User: My target is a DUF2087 domain-containing protein from Bacillota, possibly just one domain of it: MKEILKNFLDGNGVLTAFPAKRKMKLYALCYLAEKIGKDRVYSEAEINSLLCEWHSFGDPATLRRELYTHCFINRSPDGSKYRREQELPSVEELEKNYC

My starting binder is a nanobody: EVQLVESGGGVVQPGGSLRLSCAASGFAIDVYSMYWYRQAAGIERELIASIRAPDETHYVDSVKGRFTISRDNSENTMYLQMNSLRAEDTGLYYCARLKNPIYRNPENLGEEYGYWGQGTLVTVSS

Structure prediction before any mutation:
Amino acid sequence: MKEILKNFLDGNGVLTAFPAKRKMKLYALCYLAEKIGKDRVYSEAEINSLLCEWHSFGDPATLRRELYTHCFINRSPDGSKYRREQELPSVEELEKNYC
Amino acid sequence: EVQLVESGGGVVQPGGSLRLSCAASGFAIDVYSMYWYRQAAGIERELIASIRAPDETHYVDSVKGRFTISRDNSENTMYLQMNSLRAEDTGLYYCARLKNPIYRNPENLGEEYGYWGQGTLVTVSS
Repeated sequence: MKEILKNFLDGNGVLTAFPAKRKMKLYALCYLAEKIGKDRVYSEAEINSLLCEWHSFGDPATLRRELYTHCFINRSPDGSKYRREQELPSVEELEKNYC
Repeated sequence: EVQLVESGGGVVQPGGSLRLSCAASGFAIDVYSMYWYRQAAGIERELIASIRAPDETHYVDSVKGRFTISRDNSENTMYLQMNSLRAEDTGLYYCARLKNPIYRNPENLGEEYGYWGQGTLVTVSS
């Protein structure tokens, strides 16, 4: 993911812009999902705080909603609990199934 | 309220080991980047180790291979295992978290931009 996203990441691996094109957007979302612990339940505030560690444009809510929309994370019916999908797509799967 | 409390410092002979602890409250330790700093007498505080979500670790060359950073999410505590200690490792050791991740300069982190513990003293002497 880092090599594919190199024009969107700074030297510390922080996402500096959210890609507009669908393919690059999906790579960026998968990259961010890799930072989420797969056996941990997060509050909405905790997910937002984690996303702020990995992006620099101050919009964790959009990133969280995009992660949910594209099935990288799950949300409880009342929206209070989030967890990551156990398996994330590979680069090959993203190119095949989402592009 | 965010608080950090270091412990585990002490006096040890060269070649010895110590394990430092950083107990965190007011936030979940696994969602933020966490840092260890040290300050020897007459020297500016230096960043020595970091751990980022989920388990990405970094070390300065002077401690690489001797020090290991880790965290226990169930205890909300970060650790620094220090092995093969040398006289030059003597100093006051601090843990820290950035107040706002937009201040992404941990190598030169001003006191007002971080949450800091009180420090724990490590003395390596024969």

Where does it sit?

Model: Mainly against the target's helical residues K35, E46, S49, L50, C52, E53 and W54, with loop residues such as N12 and R40 nearby. Numbering is sequential along each chain and follows no antibody scheme. All structures and outcomes here are model predictions, untested by experiment.

User: Binder Y32 in CDR1 hydrogen-bonds to target S49 and touches E53. Binder R52 in CDR2 bonds to the target's N12 backbone and rests on W54. Would ordering Y32->K with R52->Y give me a better binder?

Model: No, the prediction is a worse binder. This candidate cannot be placed reliably, so its contacts are unknown, though it may lose both hydrogen bonds. The starting design remains the reference, the best so far, on which each candidate is built.

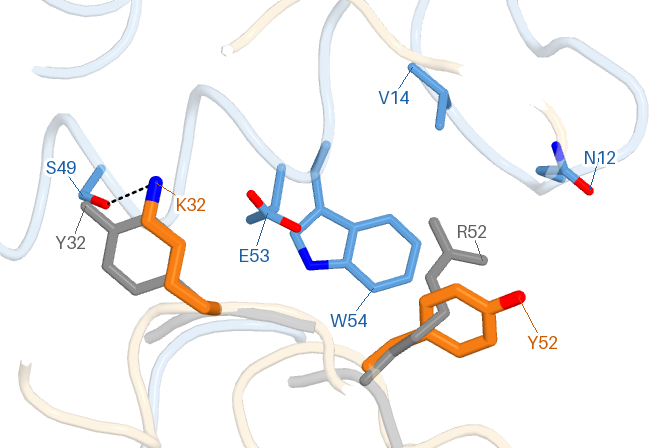
Y32->K and R52->Y, with old side chains gray, new ones orange, and target N12, S49, E53 and W54 blue. These views use one predicted model apiece and draw its polar contacts as dashes; the discussion ignores those that don't recur across predictions.

User: Binder V31 in CDR1 lies against target E46, S49 and L50, and binder P101 in CDR3 against target C52 and E53. Does V31->L with P101->Q impair binding?

Model: Yes, predicted binding is impaired. No dependable pose emerges. Leucine may fit less neatly, or losing proline may loosen CDR3.

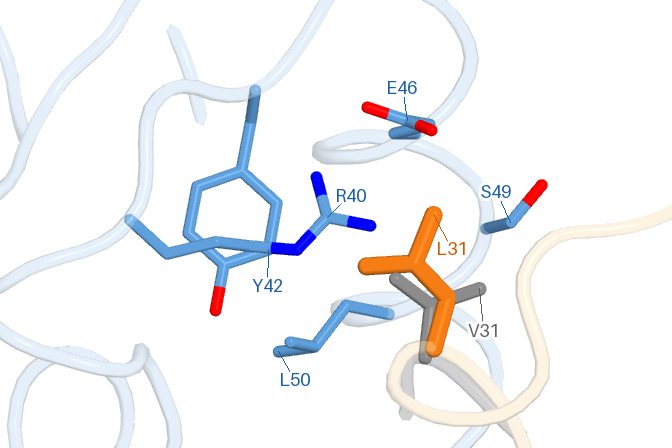
V31->L, overlaid on the reference pose, near target E46, S49 and L50.

User: At those same contacts, weaker or stronger: V31->L with P101->N?

Model: Weaker, the model predicts, again with uncertain placement. A shorter amide at 101 does not rescue the pair, and either the leucine or the missing proline could be responsible.

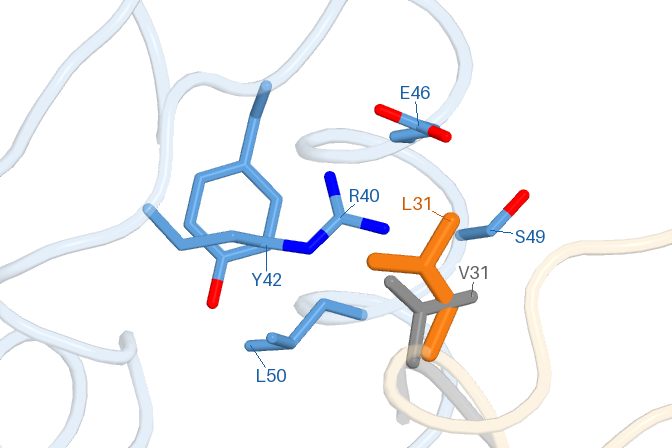
V31->L from this candidate, on the reference pose, beside target Y42, E46 and L50.

User: Binder V31 touches target L50, and binder R52 meets target N12 and W54. Does V31->Y with R52->L show enhanced affinity over the reference?

Model: No, computed affinity is greatly diminished, and the binding geometry is unresolved. Tyrosine may crowd the space valine fills, while leucine cannot supply arginine's side-chain hydrogen bond.

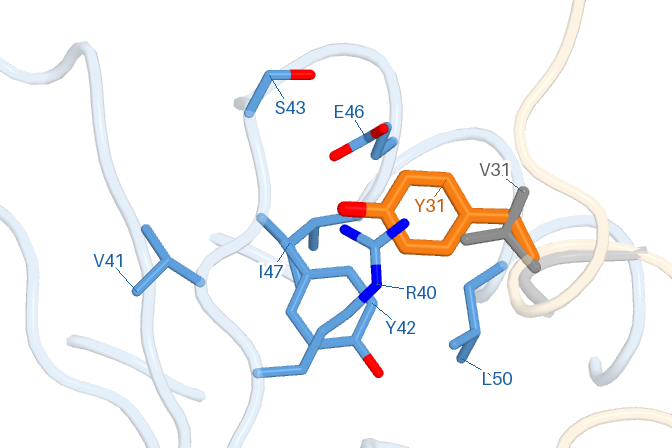
V31->Y, superimposed on the reference pose, near target R40, Y42, E46 and L50.

User: Binder A53 in CDR2 only grazes target K35, L50 and W54, and binder I102 in CDR3 makes no lasting contact. Would ordering A53->P with I102->V give me a better binder?

Model: Yes, a far better one is predicted. Binder P53 settles against target L50 and makes a backbone hydrogen bond to W54, while binder V102 stays unengaged. Proline plausibly adds nonpolar contact and holds CDR2 in a suitable shape, though neither substitution is tested alone. Both enter the new reference.

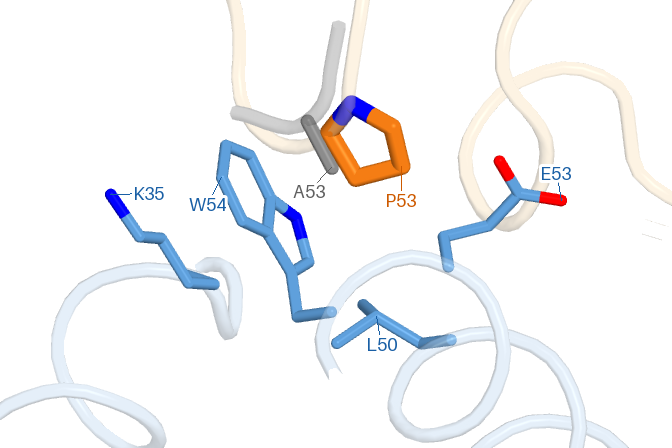
A53->P beside target K35, L50, E53 and W54.

User: Binder S33 in CDR1 hydrogen-bonds to target E53 through backbone and side chain, and binder R52 holds target N12 and W54. Does S33->D with R52->N impair binding?

Model: Yes, modelled binding is severely impaired. The nanobody adopts a different pose, where neither new residue keeps hold of the target. Aspartate probably repels target E53, and asparagine may be too short to replace arginine.

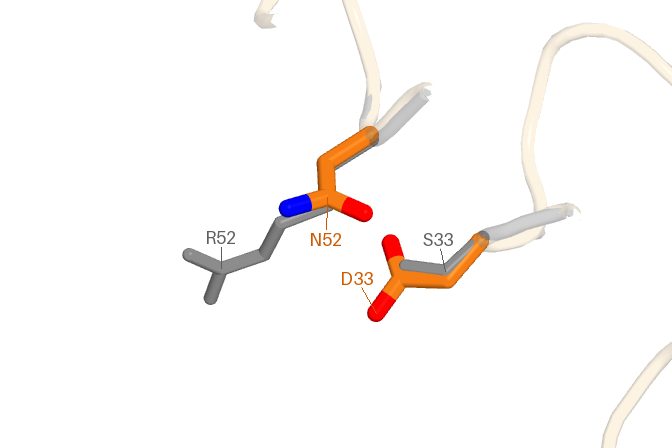
S33->D and R52->N, with the old binder laid onto the new pose and no target residue close enough to draw.

User: Binder Y32 bonds to target S49, and binder P53 meets target L50 and W54. Weaker or stronger: Y32->I with P53->T?

Model: Much weaker, by prediction. Binder T53 keeps proline's contacts, I32 touches target E53 instead of S49, and binder V31 picks up contact with S49. The cost may lie in tyrosine's lost hydrogen bond, proline's lost rigidity, or both.

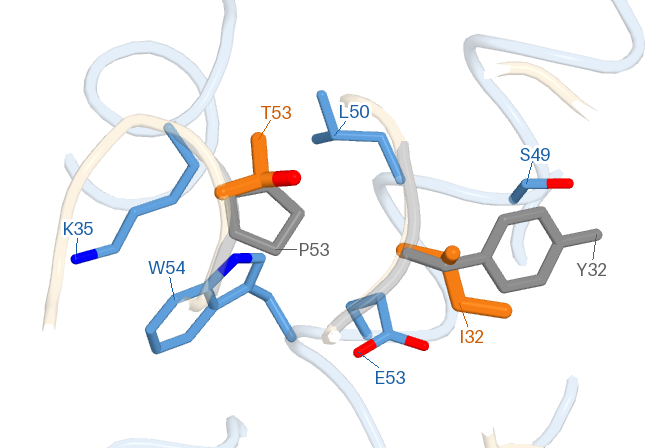
Y32->I and P53->T with target S49, L50, E53 and W54.

User: Binder V31 now nestles against target Y42, E46 and L50, and binder P101 against target C52 and E53. Does V31->H with P101->Y enhance affinity?

Model: No, expected affinity is sharply diminished. The model finds no convincing placement, perhaps because aromatic rings are too large where compact side chains sit.

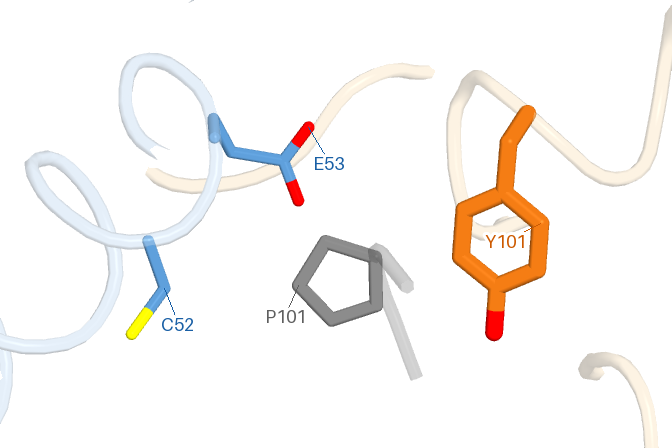
P101->Y, overlaid on the reference pose, beside target C52 and E53.

User: Binder D30 in CDR1 forms a salt bridge with target R40, and binder Y32 bonds to target S49. Would ordering D30->N with Y32->T give me a better binder?

Model: No, a worse one is expected. N30 merely brushes target R40, Y42 and E46, and T32 skims target E53. Elsewhere, binder V31 gains contact with target S49, binder P53 with target E53, and binder E56 forms a salt bridge with target K35. Binder R104, however, loses its hydrogen bonds to the target backbone at C52 and H55. The gains apparently cannot offset these losses and those in CDR1.

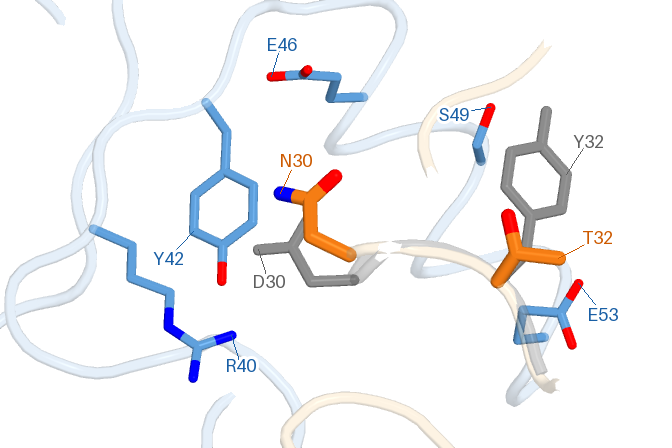
D30->N and Y32->T with target R40, Y42, E46, S49 and E53.

User: Binder L98 and G110, both in CDR3, have no persistent target contact. Does L98->R with G110->A impair binding?

Model: No, it improves predicted binding. R98 forms a salt bridge with target E53, while A110 finds no partner. Binder P53 also gains contact with E53, and binder R104 loses its contact with target V14. A positive charge beside the glutamate is the likeliest explanation, although alanine's share is not isolated. The reference now carries both substitutions.

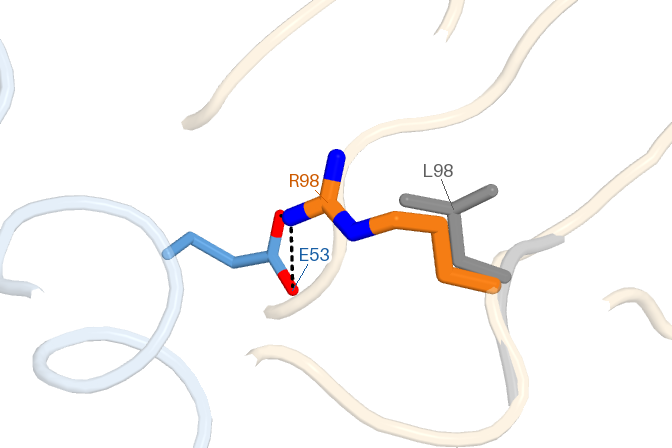
L98->R beside target E53.

User: Binder S33 still bonds to target E53, and binder R52 meets target N12 and W54. Weaker or stronger: S33->N with R52->T?

Model: Far weaker in the model, with no trustworthy pose. Asparagine may be too large for serine's place even without a charge, and threonine lacks arginine's reach.

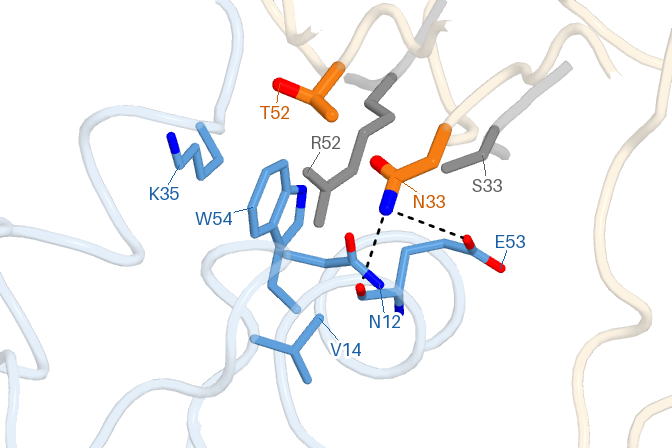
S33->N and R52->T with target N12, E53 and W54.

User: Binder A28 in CDR1 lightly touches target R40 and E46, while binder N108 in CDR3 has no regular contact. Does A28->S with N108->P enhance affinity?

Model: No, predicted affinity is comparable. S28 adds a hydrogen bond to target E46, and P108 remains unengaged. The new bond may only repay the cost of displacing water. Neither substitution is kept.

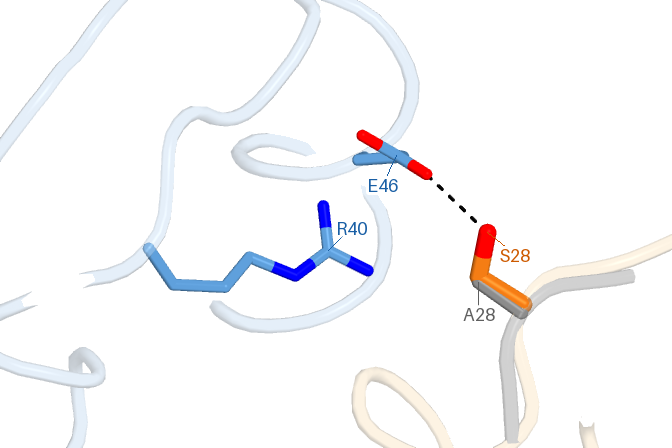
A28->S beside target R40 and E46.

User: In CDR2, binder P54 leans on target K35, and binder E56 just reaches target K35 and W54. Would ordering P54->D with E56->V give me a better binder?

Model: No, a much worse one is predicted, and its position is uncertain. Although aspartate could in principle pair with lysine, proline's shape or glutamate's charge at 56 may matter more.

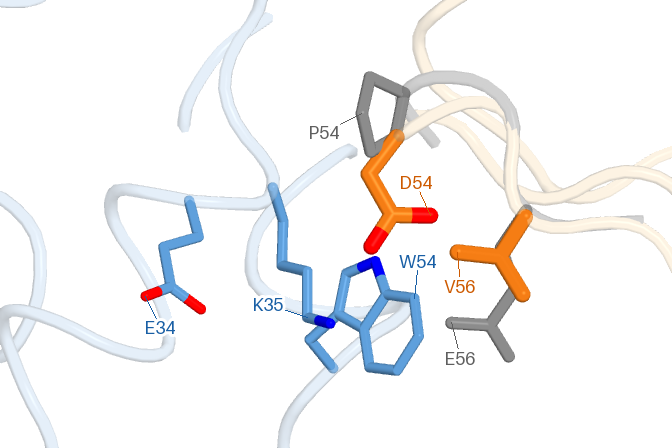
P54->D and E56->V, on the reference pose, near target E34, K35 and W54.

User: Binder V31 contacts target Y42, E46 and L50, and binder R52 spans target N12 and W54. Does V31->F with R52->K impair binding?

Model: Yes, computed binding is badly impaired, with no reliable contacts to inspect. Phenylalanine may be too bulky, and lysine keeps the charge but lacks arginine's flat, hydrogen-bonding end group.

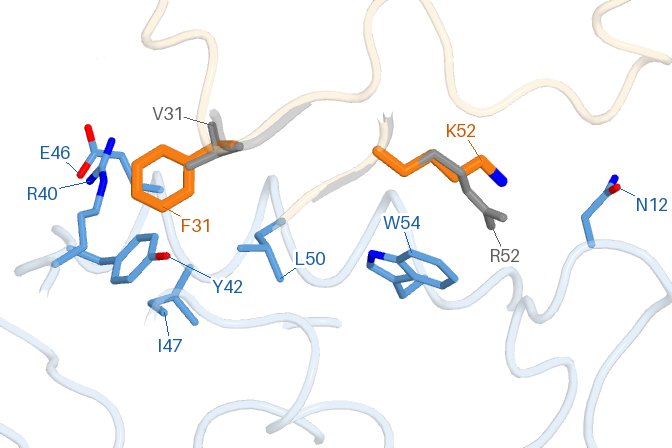
V31->F and R52->K, on the reference pose, near target N12, Y42, L50 and W54.

User: Binder S33 bonds to target E53, and binder P53 engages target L50, E53 and W54. Weaker or stronger: S33->D with P53->D?

Model: Much weaker, the prediction says. No clear arrangement emerges, but both substitutions would put negative charge near target E53, so repulsion is plausible.

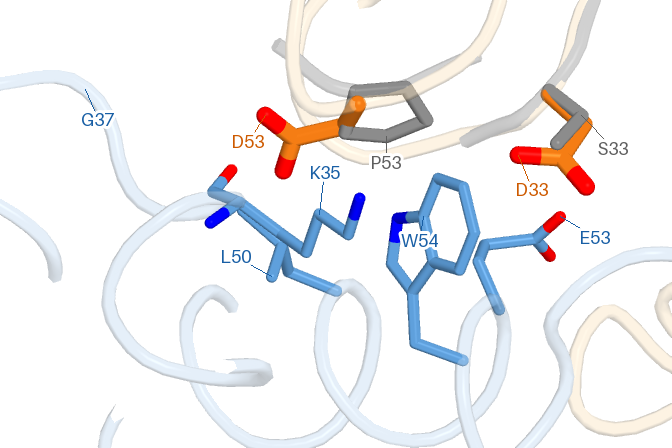
S33->D and P53->D, on the reference pose, near target K35, L50, E53 and W54.

User: With binder S33 on target E53 and binder R52 on target N12 and W54, does S33->V with R52->H enhance affinity?

Model: No, modelled affinity is greatly diminished, and the pose is in doubt. Valine has no hydroxyl to offer the glutamate, and histidine may fall short of the target's N12 backbone.

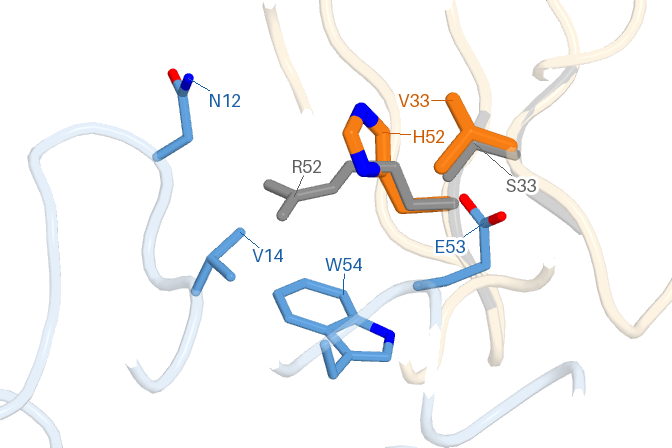
S33->V and R52->H, on the reference pose, near target N12, E53 and W54.

User: Binder D30 pairs with target R40, and binder V31 sits against target Y42, E46 and L50. Would ordering D30->S with V31->Y give me a better binder?

Model: No, a far worse one is expected. The candidate has no well-defined placement. Serine gives up the charge needed for the salt bridge, and tyrosine may again crowd position 31.

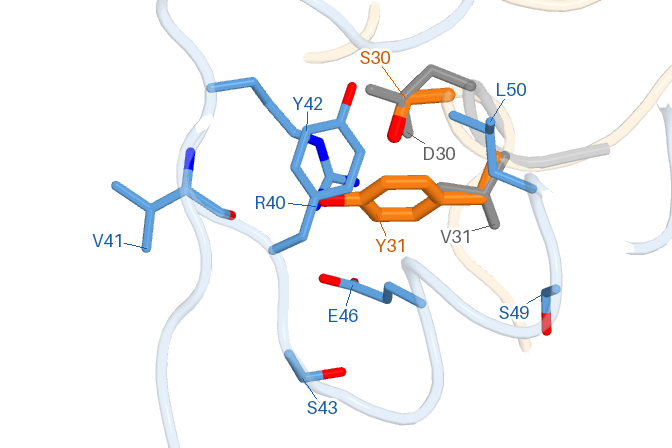
D30->S and V31->Y, on the reference pose, near target R40, Y42, E46 and L50.

User: Binder A28 grazes target R40 and E46, and binder P53 fits against target L50, E53 and W54. Does A28->Y with P53->L impair binding?

Model: Yes, predicted binding is heavily impaired. Without a credible pose, contacts cannot explain why. Added bulk at either position or a looser CDR2 could contribute.

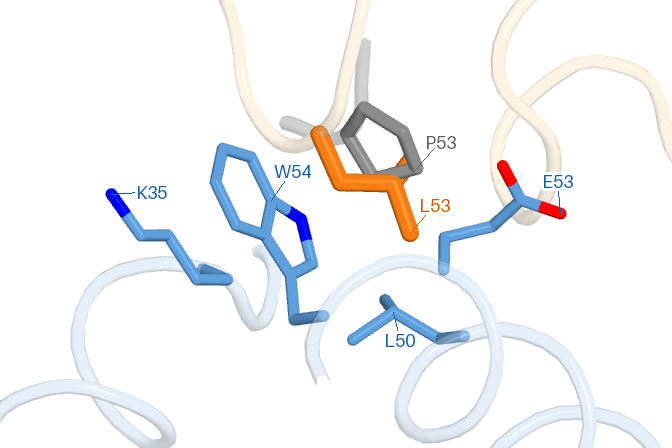
P53->L, overlaid on the reference pose, beside target K35, L50, E53 and W54.

User: Binder D30 bridges to target R40, and binder Y32 bonds to target S49. Weaker or stronger: D30->S with Y32->L?

Model: Far weaker, according to the model, which cannot place it with confidence. Removing both the charge and tyrosine's hydroxyl probably deprives CDR1 of its polar hold on those residues.

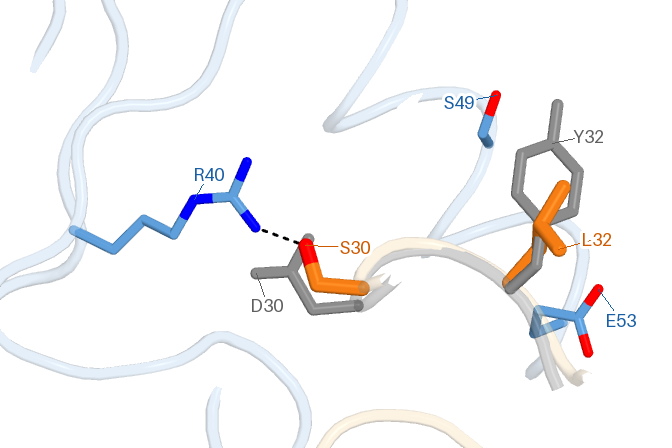
D30->S and Y32->L with target R40, S49 and E53.

User: Which design comes out best?

Model: The reference carrying A53->P, L98->R, I102->V and G110->A: EVQLVESGGGVVQPGGSLRLSCAASGFAIDVYSMYWYRQAAGIERELIASIRPPDETHYVDSVKGRFTISRDNSENTMYLQMNSLRAEDTGLYYCARRKNPVYRNPENLAEEYGYWGQGTLVTVSS

It is predicted to bind far better than the start, with moderate confidence in its interface.

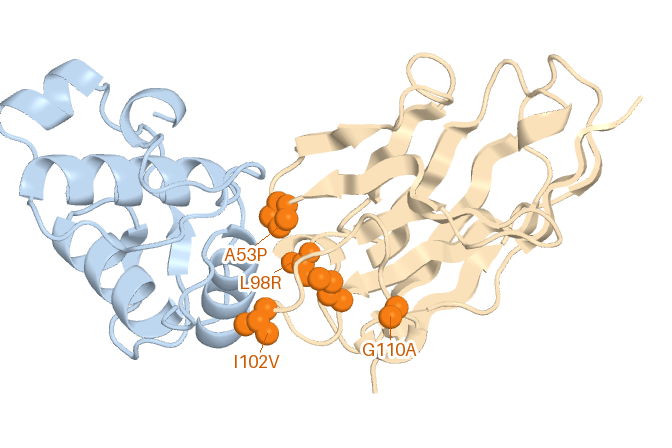
The final complex, with the target pale blue, the binder pale orange and side chains that differ from the start as orange spheres.

User: What does this target want from a binder?

Model: The predictions favor surrounding target E53 with complementary partners: a small hydroxyl at binder 33 and a positive arginine at 98. In CDR1 they also favor aspartate at 30 for target R40, compact valine at 31 against target Y42, E46 and L50, and tyrosine at 32 for target S49. In CDR2 they favor arginine at 52, reaching target N12 and W54, followed by prolines at 53 and 54 against target L50 and K35. In CDR3, proline at 101 covers target C52.

They disfavor candidates with acidic residues near target E53, larger side chains at binder 31, or replacements for binder D30, Y32, S33, R52 or the contacting prolines. Because the substitutions come in pairs, each preference is an inference, but together they point to compact, rigid packing against the helices, with charges and hydrogen bonds matched around it.